Side-chain substitutions in a nanobody designed against Proteiniclasticum Protease I

A tryptophan, set among other nonpolar side chains on a helix, is the landmark of the site addressed here on Protease I from Proteiniclasticum. The binder is a nanobody (VHH). Nothing was measured in the laboratory: all structures are predicted, and each effect is judged from a model's assessment of the interface.

Target sequence, possibly a single domain of the protein: MKILSFVADIFEDLELWYPLIRLKEEGWEVDVVALDKKKVYTGKYGLKAEANKTYDEVKSEDYDGLLIPGGYAPDILRVEEDCIRLTKEFNEQGKPIGMICHAGWVPVTADILRGKTGTSTKKIKADLEGAGMTWVDKEVVVSENIISSRSPKDLHVYTTAFIDEVKKYKEGK

Starting nanobody sequence: QVQLVESGGALVQPGGSLRLSCAASGFTSPIHIARWYRQAPGKEREWVAGMVIDFDITSYEDSVKGRFTISRDDARNTVYLQMNSLKPEDTAVYYCNVFSRGEYWGQGTQVTVSS

Here is the predicted structure of the unmutated complex.
Amino acid sequence: MKILSFVADIFEDLELWYPLIRLKEEGWEVDVVALDKKKVYTGKYGLKAEANKTYDEVKSEDYDGLLIPGGYAPDILRVEEDCIRLTKEFNEQGKPIGMICHAGWVPVTADILRGKTGTSTKKIKADLEGAGMTWVDKEVVVSENIISSRSPKDLHVYTTAFIDEVKKYKEGK
Amino acid sequence: QVQLVESGGALVQPGGSLRLSCAASGFTSPIHIARWYRQAPGKEREWVAGMVIDFDITSYEDSVKGRFTISRDDARNTVYLQMNSLKPEDTAVYYCNVFSRGEYWGQGTQVTVSS
Repeated sequence: MKILSFVADIFEDLELWYPLIRLKEEGWEVDVVALDKKKVYTGKYGLKAEANKTYDEVKSEDYDGLLIPGGYAPDILRVEEDCIRLTKEFNEQGKPIGMICHAGWVPVTADILRGKTGTSTKKIKADLEGAGMTWVDKEVVVSENIISSRSPKDLHVYTTAFIDEVKKYKEGK
Repeated sequence: QVQLVESGGALVQPGGSLRLSCAASGFTSPIHIARWYRQAPGKEREWVAGMVIDFDITSYEDSVKGRFTISRDDARNTVYLQMNSLKPEDTAVYYCNVFSRGEYWGQGTQVTVSS
């Protein structure tokens, strides 16, 4: 299994790092993609991260799922054209997309949420509903290829659900 | 029962050193991420240092870089903060934070740097 994760400054520290740890425990490969591989990205609460790929070094066809962290990072990511293009490609391929907390701003901008059910931090509920998603207050929601959760307290069920959906996607191909 | 207990906070002179400990007990899953925060009187809690254990990555707030070191002892399930060259502005309550399938906070230990 090979997973792609986005990163940008002021990512929520746990919402980036805990999913990456869980994927490492599964023995899966993970690439972190951003505009600049030499930049050290700083989380909202101080943990650092670096990308090992730039957007021009990745093809959506090579990955089995996409992870989008929360924090402020989604507000940066939503204006990065390559990030939006990749999000659309993963959705068109029916691949699992994980979005937690504020991460839903990226799928909103990619216009892939219409008709789906999901969750987020309450702070962006109206944005997701405006993009045609049915919003619910649950610790994790799986709707078609979208896996969504609200905040770091949901991470244990979020990552379990994401891993399970990737396994189902690979088995059902 | 899950517990985090910080210790090692004390009153020290400027230029001194302290070692803070965060002893973890009752965890049924590995600790993956450890962080130290501090809160000075009248200020918001701020991140000081962090460790992504599974990737062996440490990170530090700029004002403590080179003076503070986060580390761990797996055998004792304990996270440390070695604080050298202490300054009055390091005066705060220091909190341990860990993530192990969930986020946990200690109750804090007081560090006071004063003549």

Residues are numbered sequentially along each chain, not by an antibody scheme. The target's Trp17 lies beside Leu14, Tyr18 and Ile21. Its Tyr45, Gly46, Leu47 and Lys48 form a neighboring loop and strand, and the charged Arg22, Lys24, Glu25 and Glu26 follow on the helical side. Each mutant is made from the incumbent, the best design so far, and compared with it.

(1) Gly50 to Tyr, Ile53 to Pro and Ile57 to Met, all in CDR2, give a mutant that is predicted to bind better. Gly50 only grazes the target's Leu47, whereas Tyr50 lies against Asp13, Leu14, Tyr45 and Leu47. Met57 keeps the isoleucine's contact with the target's Trp17 and extends to Leu47 and Lys48. Position 53 makes no lasting contact in either form. The hydrogen bond to the backbone of the target's Tyr45 passes from nanobody Trp47 to Ser59. Broader packing may explain the gain, but no single substitution can be credited. All three are carried forward.

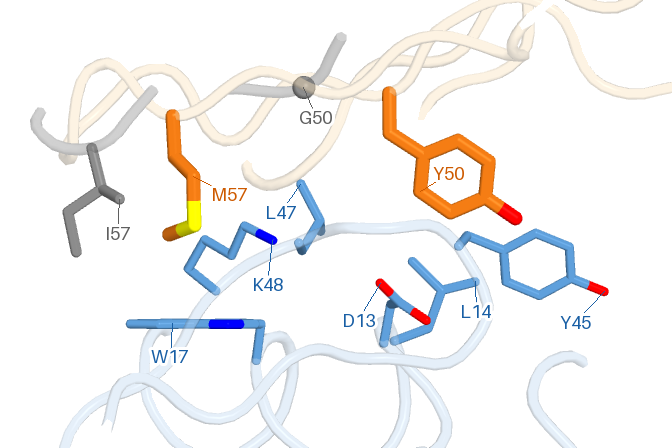
Gly50 to Tyr and Ile57 to Met, with old side chains in gray, new ones in orange and target residues, including Leu14, Trp17, Tyr45 and Leu47, in blue. Each close-up shows one of several predicted models, with close polar atoms joined by dashes; the text follows the consensus of the predictions, so the two can differ.

(2) Phe99 to Leu, in CDR3, makes the nanobody far less likely to bind, by the model. Phe99 rests against the target's Leu14, Tyr18 and Leu155, and the mutant cannot be placed on the target with confidence. Leucine is also hydrophobic, but it probably lacks the reach and flat face needed to span these residues. Phe99 stays.

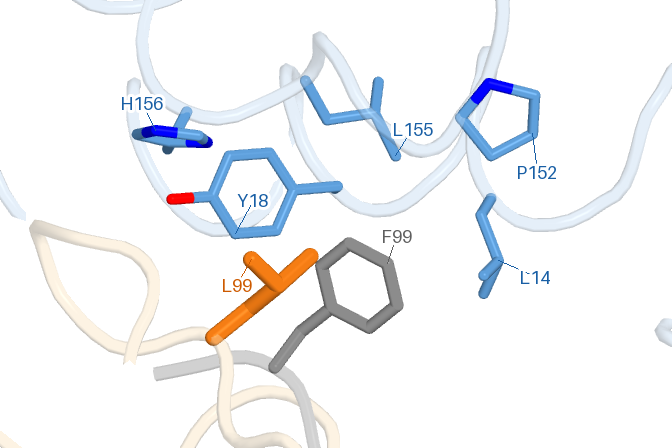
Phe99 to Leu beside the target's Leu14, Tyr18 and Leu155.

(3) With Arg35 to Ile, in CDR1, the design is predicted to bind better. Arg35 lies against the target's Leu14, which Ile35 only brushes. Nanobody Ile33 gains contact with the target's Trp17, while Tyr50 loses Asp13. Since the new side chain touches less, the benefit may come from removing a bulky, charged group from a nonpolar surface. This mutant becomes the incumbent.

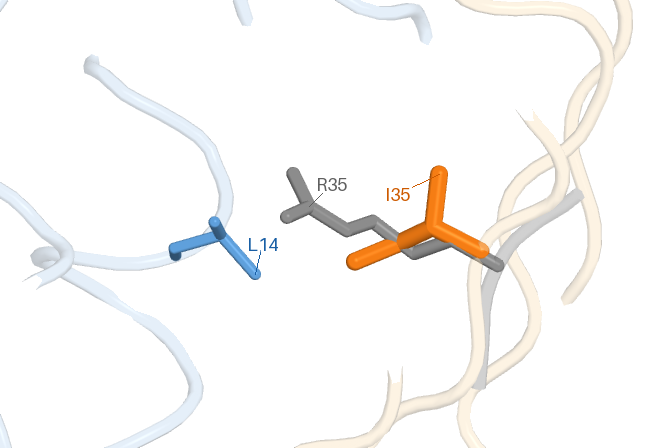
Arg35 to Ile beside the target's Leu14.

(4) Arg101 to Asp, in CDR3, is predicted to bind much worse. In the incumbent, Arg101 forms salt bridges with the target's Glu25 and Glu26 and lies against Arg22 despite their shared charge. No reliable complex emerges for the mutant. Aspartate might seem a good partner for Arg22, but it gives up the salt bridges and would bring negative charge toward the glutamates. Arg101 is retained.

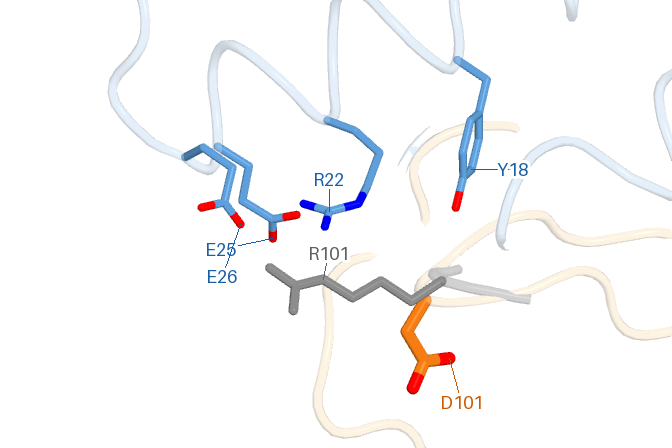
Arg101 to Asp near the target's Arg22, Glu25 and Glu26.

(5) Met57 to Ile restores the starting residue at this CDR2 position, and by the model the mutant is much less likely to bind. Met57 stretches across the target's Trp17, Leu47 and Lys48; with isoleucine, the binding geometry is uncertain. In the starting design Ile57 reached only Trp17, which suggests that a longer, unbranched chain is needed to cover the strand as well. The incumbent keeps Met57.

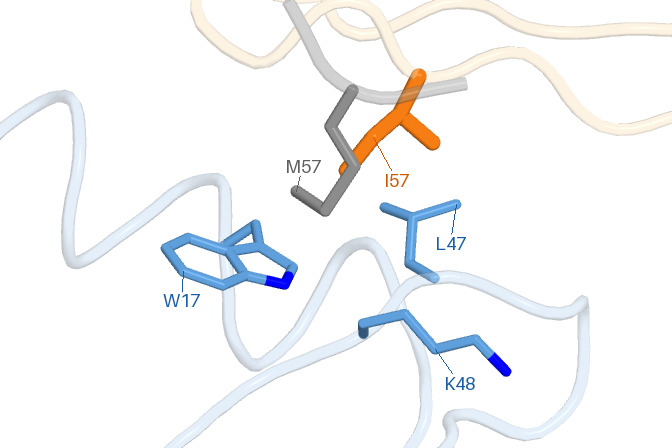
Met57 to Ile beside the target's Trp17, Leu47 and Lys48.

(6) Val52 to Ile, in CDR2, makes binding more likely, by the model. Valine touches the target's Ile21 and Leu47, and isoleucine keeps both while also reaching Trp17. The extra carbon plausibly fills a small hydrophobic gap while preserving the branched shape. Although nanobody His32 loses contact with the target's Tyr18, the balance is favorable and Ile52 is carried forward.

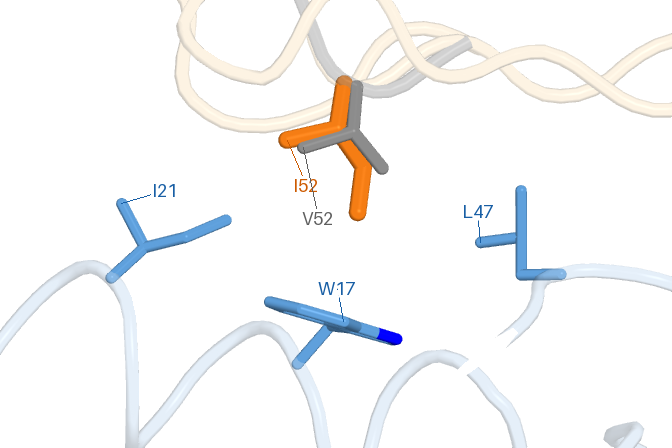
Val52 to Ile among the target's Trp17, Ile21 and Leu47.

(7) For Arg101 to Gly, the prediction is far worse binding. Glycine has no side chain to pair with the target's Glu25 and Glu26 or to lie against Arg22, and the model finds no convincing arrangement. Unlike aspartate, it adds no negative charge, so losing the arginine's interactions appears sufficient to explain the damage, though a looser CDR3 could contribute. The incumbent stands.

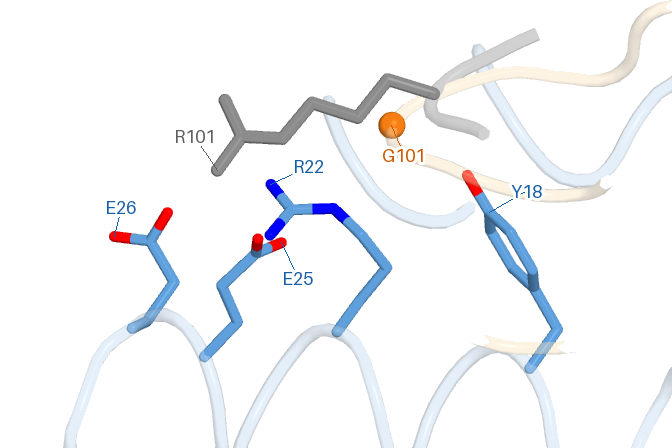
Arg101 to Gly near the target's Arg22, Glu25 and Glu26.

(8) Ile35 to Tyr, in CDR1, leaves the nanobody much less likely to bind, according to the model. Ile35 now sits against the target's Leu14, and the tyrosine mutant has no dependable placement. As isoleucine also outperforms arginine here, the position probably suits a compact nonpolar side chain better than a large one with a polar tip. Ile35 remains.

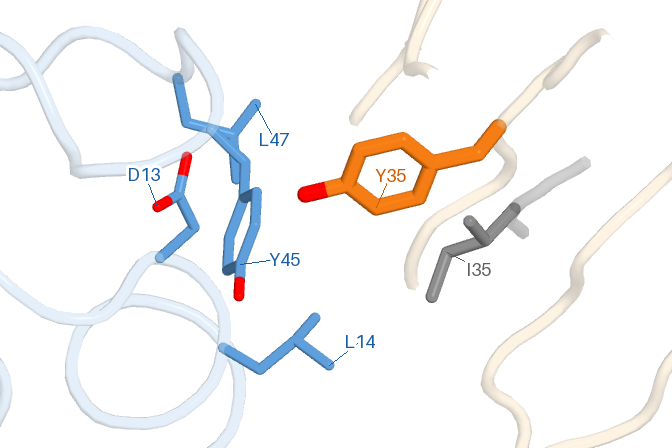
Ile35 to Tyr near the target's Asp13, Leu14, Tyr45 and Leu47.

(9) Phe99 to Val is predicted to bind far worse. The ring that covers the target's Leu14, Tyr18 and Leu155 is replaced by a side chain shorter even than leucine, and again no confident complex results. The two mutants together suggest that hydrophobicity alone is insufficient at this CDR3 position. The substitution is discarded.

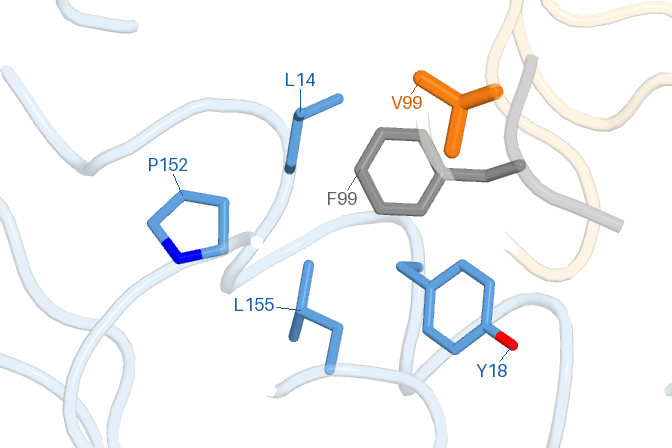
Phe99 to Val beside the target's Leu14, Tyr18 and Leu155.

(10) Ile33 to Arg in CDR1, combined with Tyr50 to Phe and Met57 to Glu in CDR2, is far less likely to bind, by the model. In the incumbent, Ile33 meets the target's Leu14, Tyr18 and Ile21; Tyr50 meets Leu14, Tyr45 and Leu47; and Met57 meets Trp17, Leu47 and Lys48. The mutant's position on the target is unresolved. Placing charges on mostly nonpolar surfaces seems more disruptive than removing a hydroxyl, but the effects cannot be separated. None is kept.

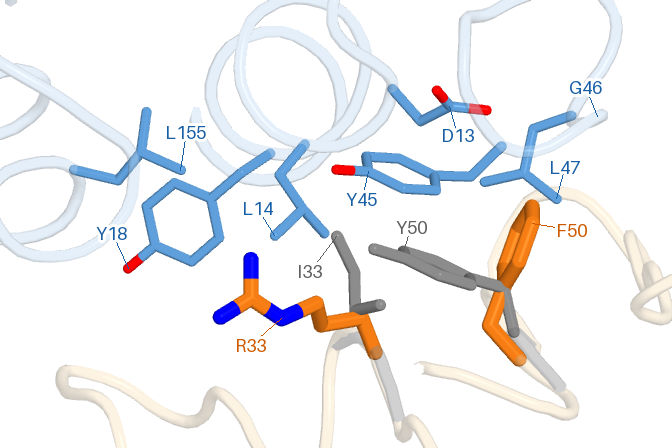
Ile33 to Arg and Tyr50 to Phe, with the mutant laid onto the earlier design's pose, near the target's Leu14, Tyr18, Tyr45 and Leu47.

(11) Ile33 to Leu, on its own, is predicted to bind much worse. Ile33 nestles against the target's Leu14, Tyr18 and Ile21, and its isomer yields no trustworthy complex. Size and hydrophobicity are essentially unchanged, so shape is the likely cause: isoleucine branches next to the backbone, and leucine one carbon farther out. Ile33 is retained.

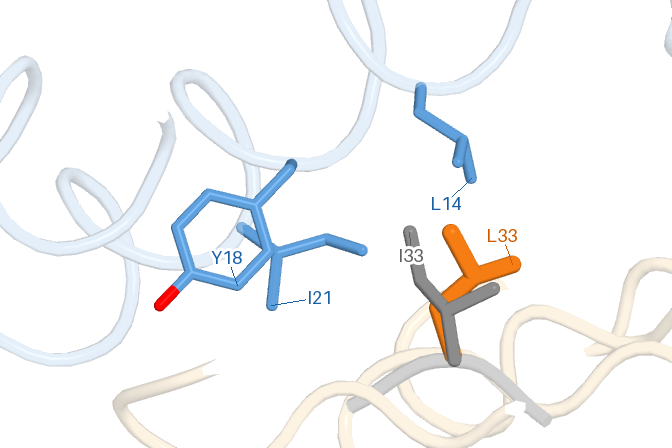
Ile33 to Leu beside the target's Leu14, Tyr18 and Ile21.

(12) By the model, Arg101 to Tyr makes binding far less likely. Tyrosine offers bulk and a hydrogen-bonding group, but it cannot form the arginine's salt bridges with the target's Glu25 and Glu26, and the mutant is not docked with any certainty. Acidic, minimal and aromatic replacements all fare badly, which points to a need for positive charge on a long side chain. Arg101 stays.

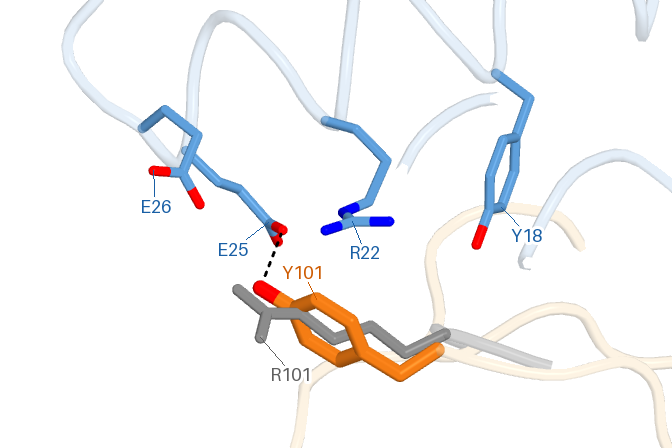
Arg101 to Tyr near the target's Arg22, Glu25 and Glu26.

(13) Ile35 to Met in CDR1, with Tyr50 to Trp and Ser59 to Thr in CDR2, gives a mutant predicted to bind worse. Met35 preserves the contact with the target's Leu14. Trp50 keeps Leu14 and Tyr45 and gains Asp13, but loses Leu47. Thr59 retains the serine's hydrogen bond to the backbone of the target's Tyr45 and its contacts with Gly46 and Leu47, and adds packing against Tyr45. Nanobody His32 also picks up the target's Glu25. Crowding is possible, but the contacts do not clearly explain the decline or identify a culprit. The incumbent is unchanged.

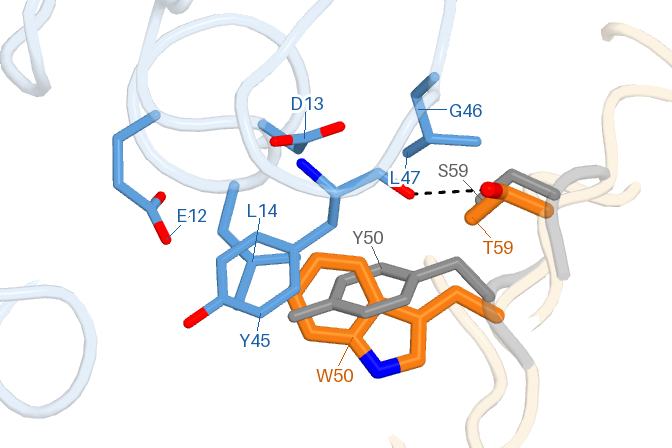
Tyr50 to Trp and Ser59 to Thr near the target's Asp13, Leu14, Tyr45, Gly46 and Leu47.

(14) Glu103 to Lys, in CDR3, is predicted to bind far worse. Glu103 only skims the target's Lys153, whereas Lys103 hydrogen bonds to that residue's backbone and touches His156. Nanobody His32 gains the target's Tyr18, and Tyr50 gains a hydrogen bond to Asp13. However, Ile33 loses the target's Ile21, Ile35 loses Leu14 and Met57 loses Lys48. The charge reversal near Lys153 may shift the nanobody, trading central packing for less useful peripheral contacts. Glu103 is kept.

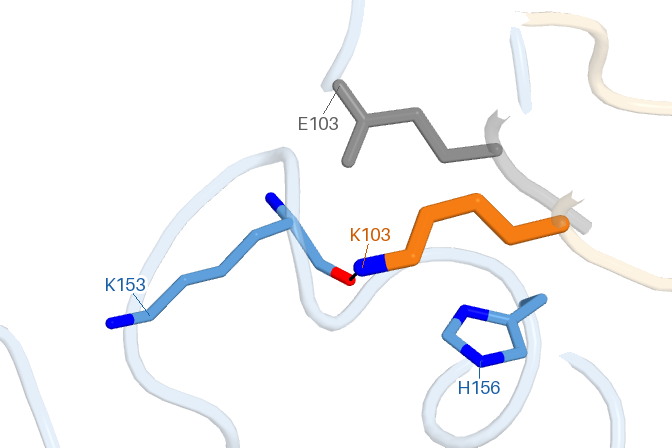
Glu103 to Lys beside the target's Lys153 and His156.

(15) Ile33 to Met, Tyr50 to Val and Phe99 to Ile, one in each CDR, together make the nanobody much less likely to bind, by the model. Met33 holds the target's Leu14 and Tyr18 but loses Ile21. Val50 retains only Leu47, and Ile99 only Tyr18. New contacts from nanobody His32 to the target's Tyr18 and Glu25, and from Glu103 to Lys153, evidently do not compensate. The result agrees with the earlier sensitivity of positions 33 and 99, without isolating either. All three are dropped.

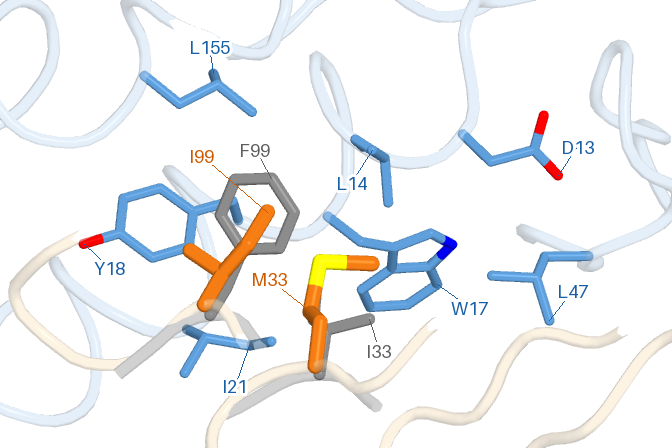
Ile33 to Met and Phe99 to Ile near the target's Leu14, Tyr18, Ile21 and Leu155.

(16) Tyr50 to Gly restores the starting residue at this CDR2 position, and the mutant is predicted to bind better. Tyrosine's packing against the target's Leu14, Tyr45 and Leu47 dwindles to a faint touch on Leu47. In exchange, nanobody framework residue Trp47 gains the target's Leu14 and Leu47, and the backbone of Arg101 hydrogen bonds to the target's His156. Removing the ring apparently lets the nanobody settle, with Trp47 taking over much of that surface. Tyr50 may therefore have been only a passenger in mutant 1, although its surroundings have since changed. This mutant becomes the incumbent.

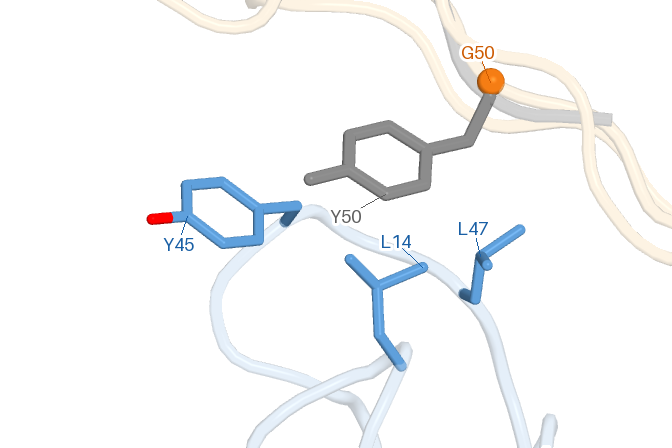
Tyr50 to Gly near the target's Leu14, Tyr45 and Leu47.

(17) Ile33 to Thr, in CDR1, is less likely to bind, by the model. Ile33 now touches the target's Leu14, Trp17, Tyr18 and Ile21, of which threonine keeps only Leu14. The hydrogen bond from the backbone of nanobody Arg101 to the target's His156 also disappears. Threonine shares isoleucine's branching but is shorter and polar, so it probably underfills this hydrophobic spot. Ile33 stays.

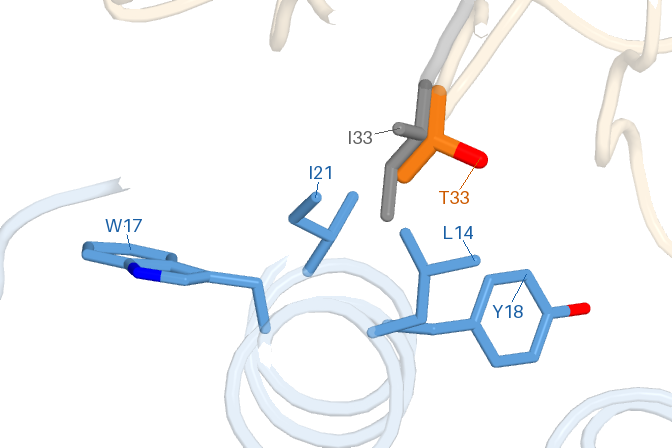
Ile33 to Thr beside the target's Leu14, Trp17, Tyr18 and Ile21.

The best design overall is mutant 16, which has a confidently modelled interface and is predicted to bind far better than the starting nanobody. It carries Arg35 to Ile, Val52 to Ile, Ile53 to Pro and Ile57 to Met; the proline's contribution is never tested alone.

Final nanobody sequence: QVQLVESGGALVQPGGSLRLSCAASGFTSPIHIAIWYRQAPGKEREWVAGMIPDFDMTSYEDSVKGRFTISRDDARNTVYLQMNSLKPEDTAVYYCNVFSRGEYWGQGTQVTVSS

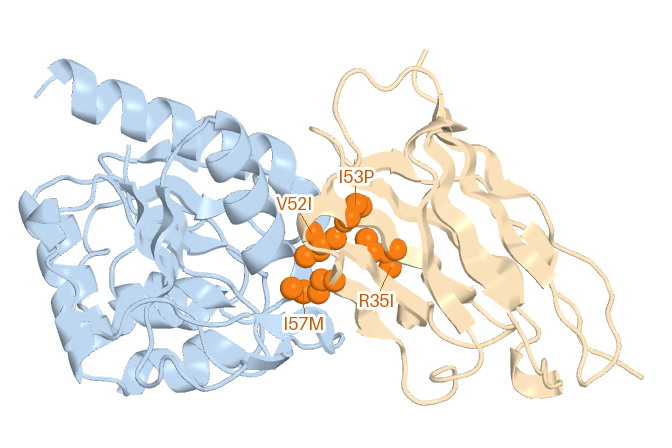
The whole final complex, with the target in pale blue, the nanobody in pale orange and the side chains that differ from the start as orange spheres.

For this target, the predictions favor a closely fitted nonpolar cover over its Leu14, Trp17, Tyr18, Ile21 and Leu47. On the nanobody, that means isoleucine at 33, 35 and 52, a long, flexible methionine at 57, and an aromatic ring at 99 that also reaches the target's Leu155. Glycine at 50 appears to leave room for framework Trp47 to join this packing. At the rim, the predictions favor Arg101 paired with the target's Glu25 and Glu26, and glutamate over lysine at 103. Nanobody His32, Phe55 and Ser59 complete the modelled interface at the target's Glu25, Trp17 and Tyr45 backbone, respectively, though none is varied alone.

The predictions disfavor arginine or tyrosine at 35, smaller aliphatic residues at 99, a shorter branched chain at 57, loss of the positive charge at 101, and even conservative changes at 33. Added contacts are no guarantee of better predicted binding, particularly when they come at the expense of the hydrophobic center.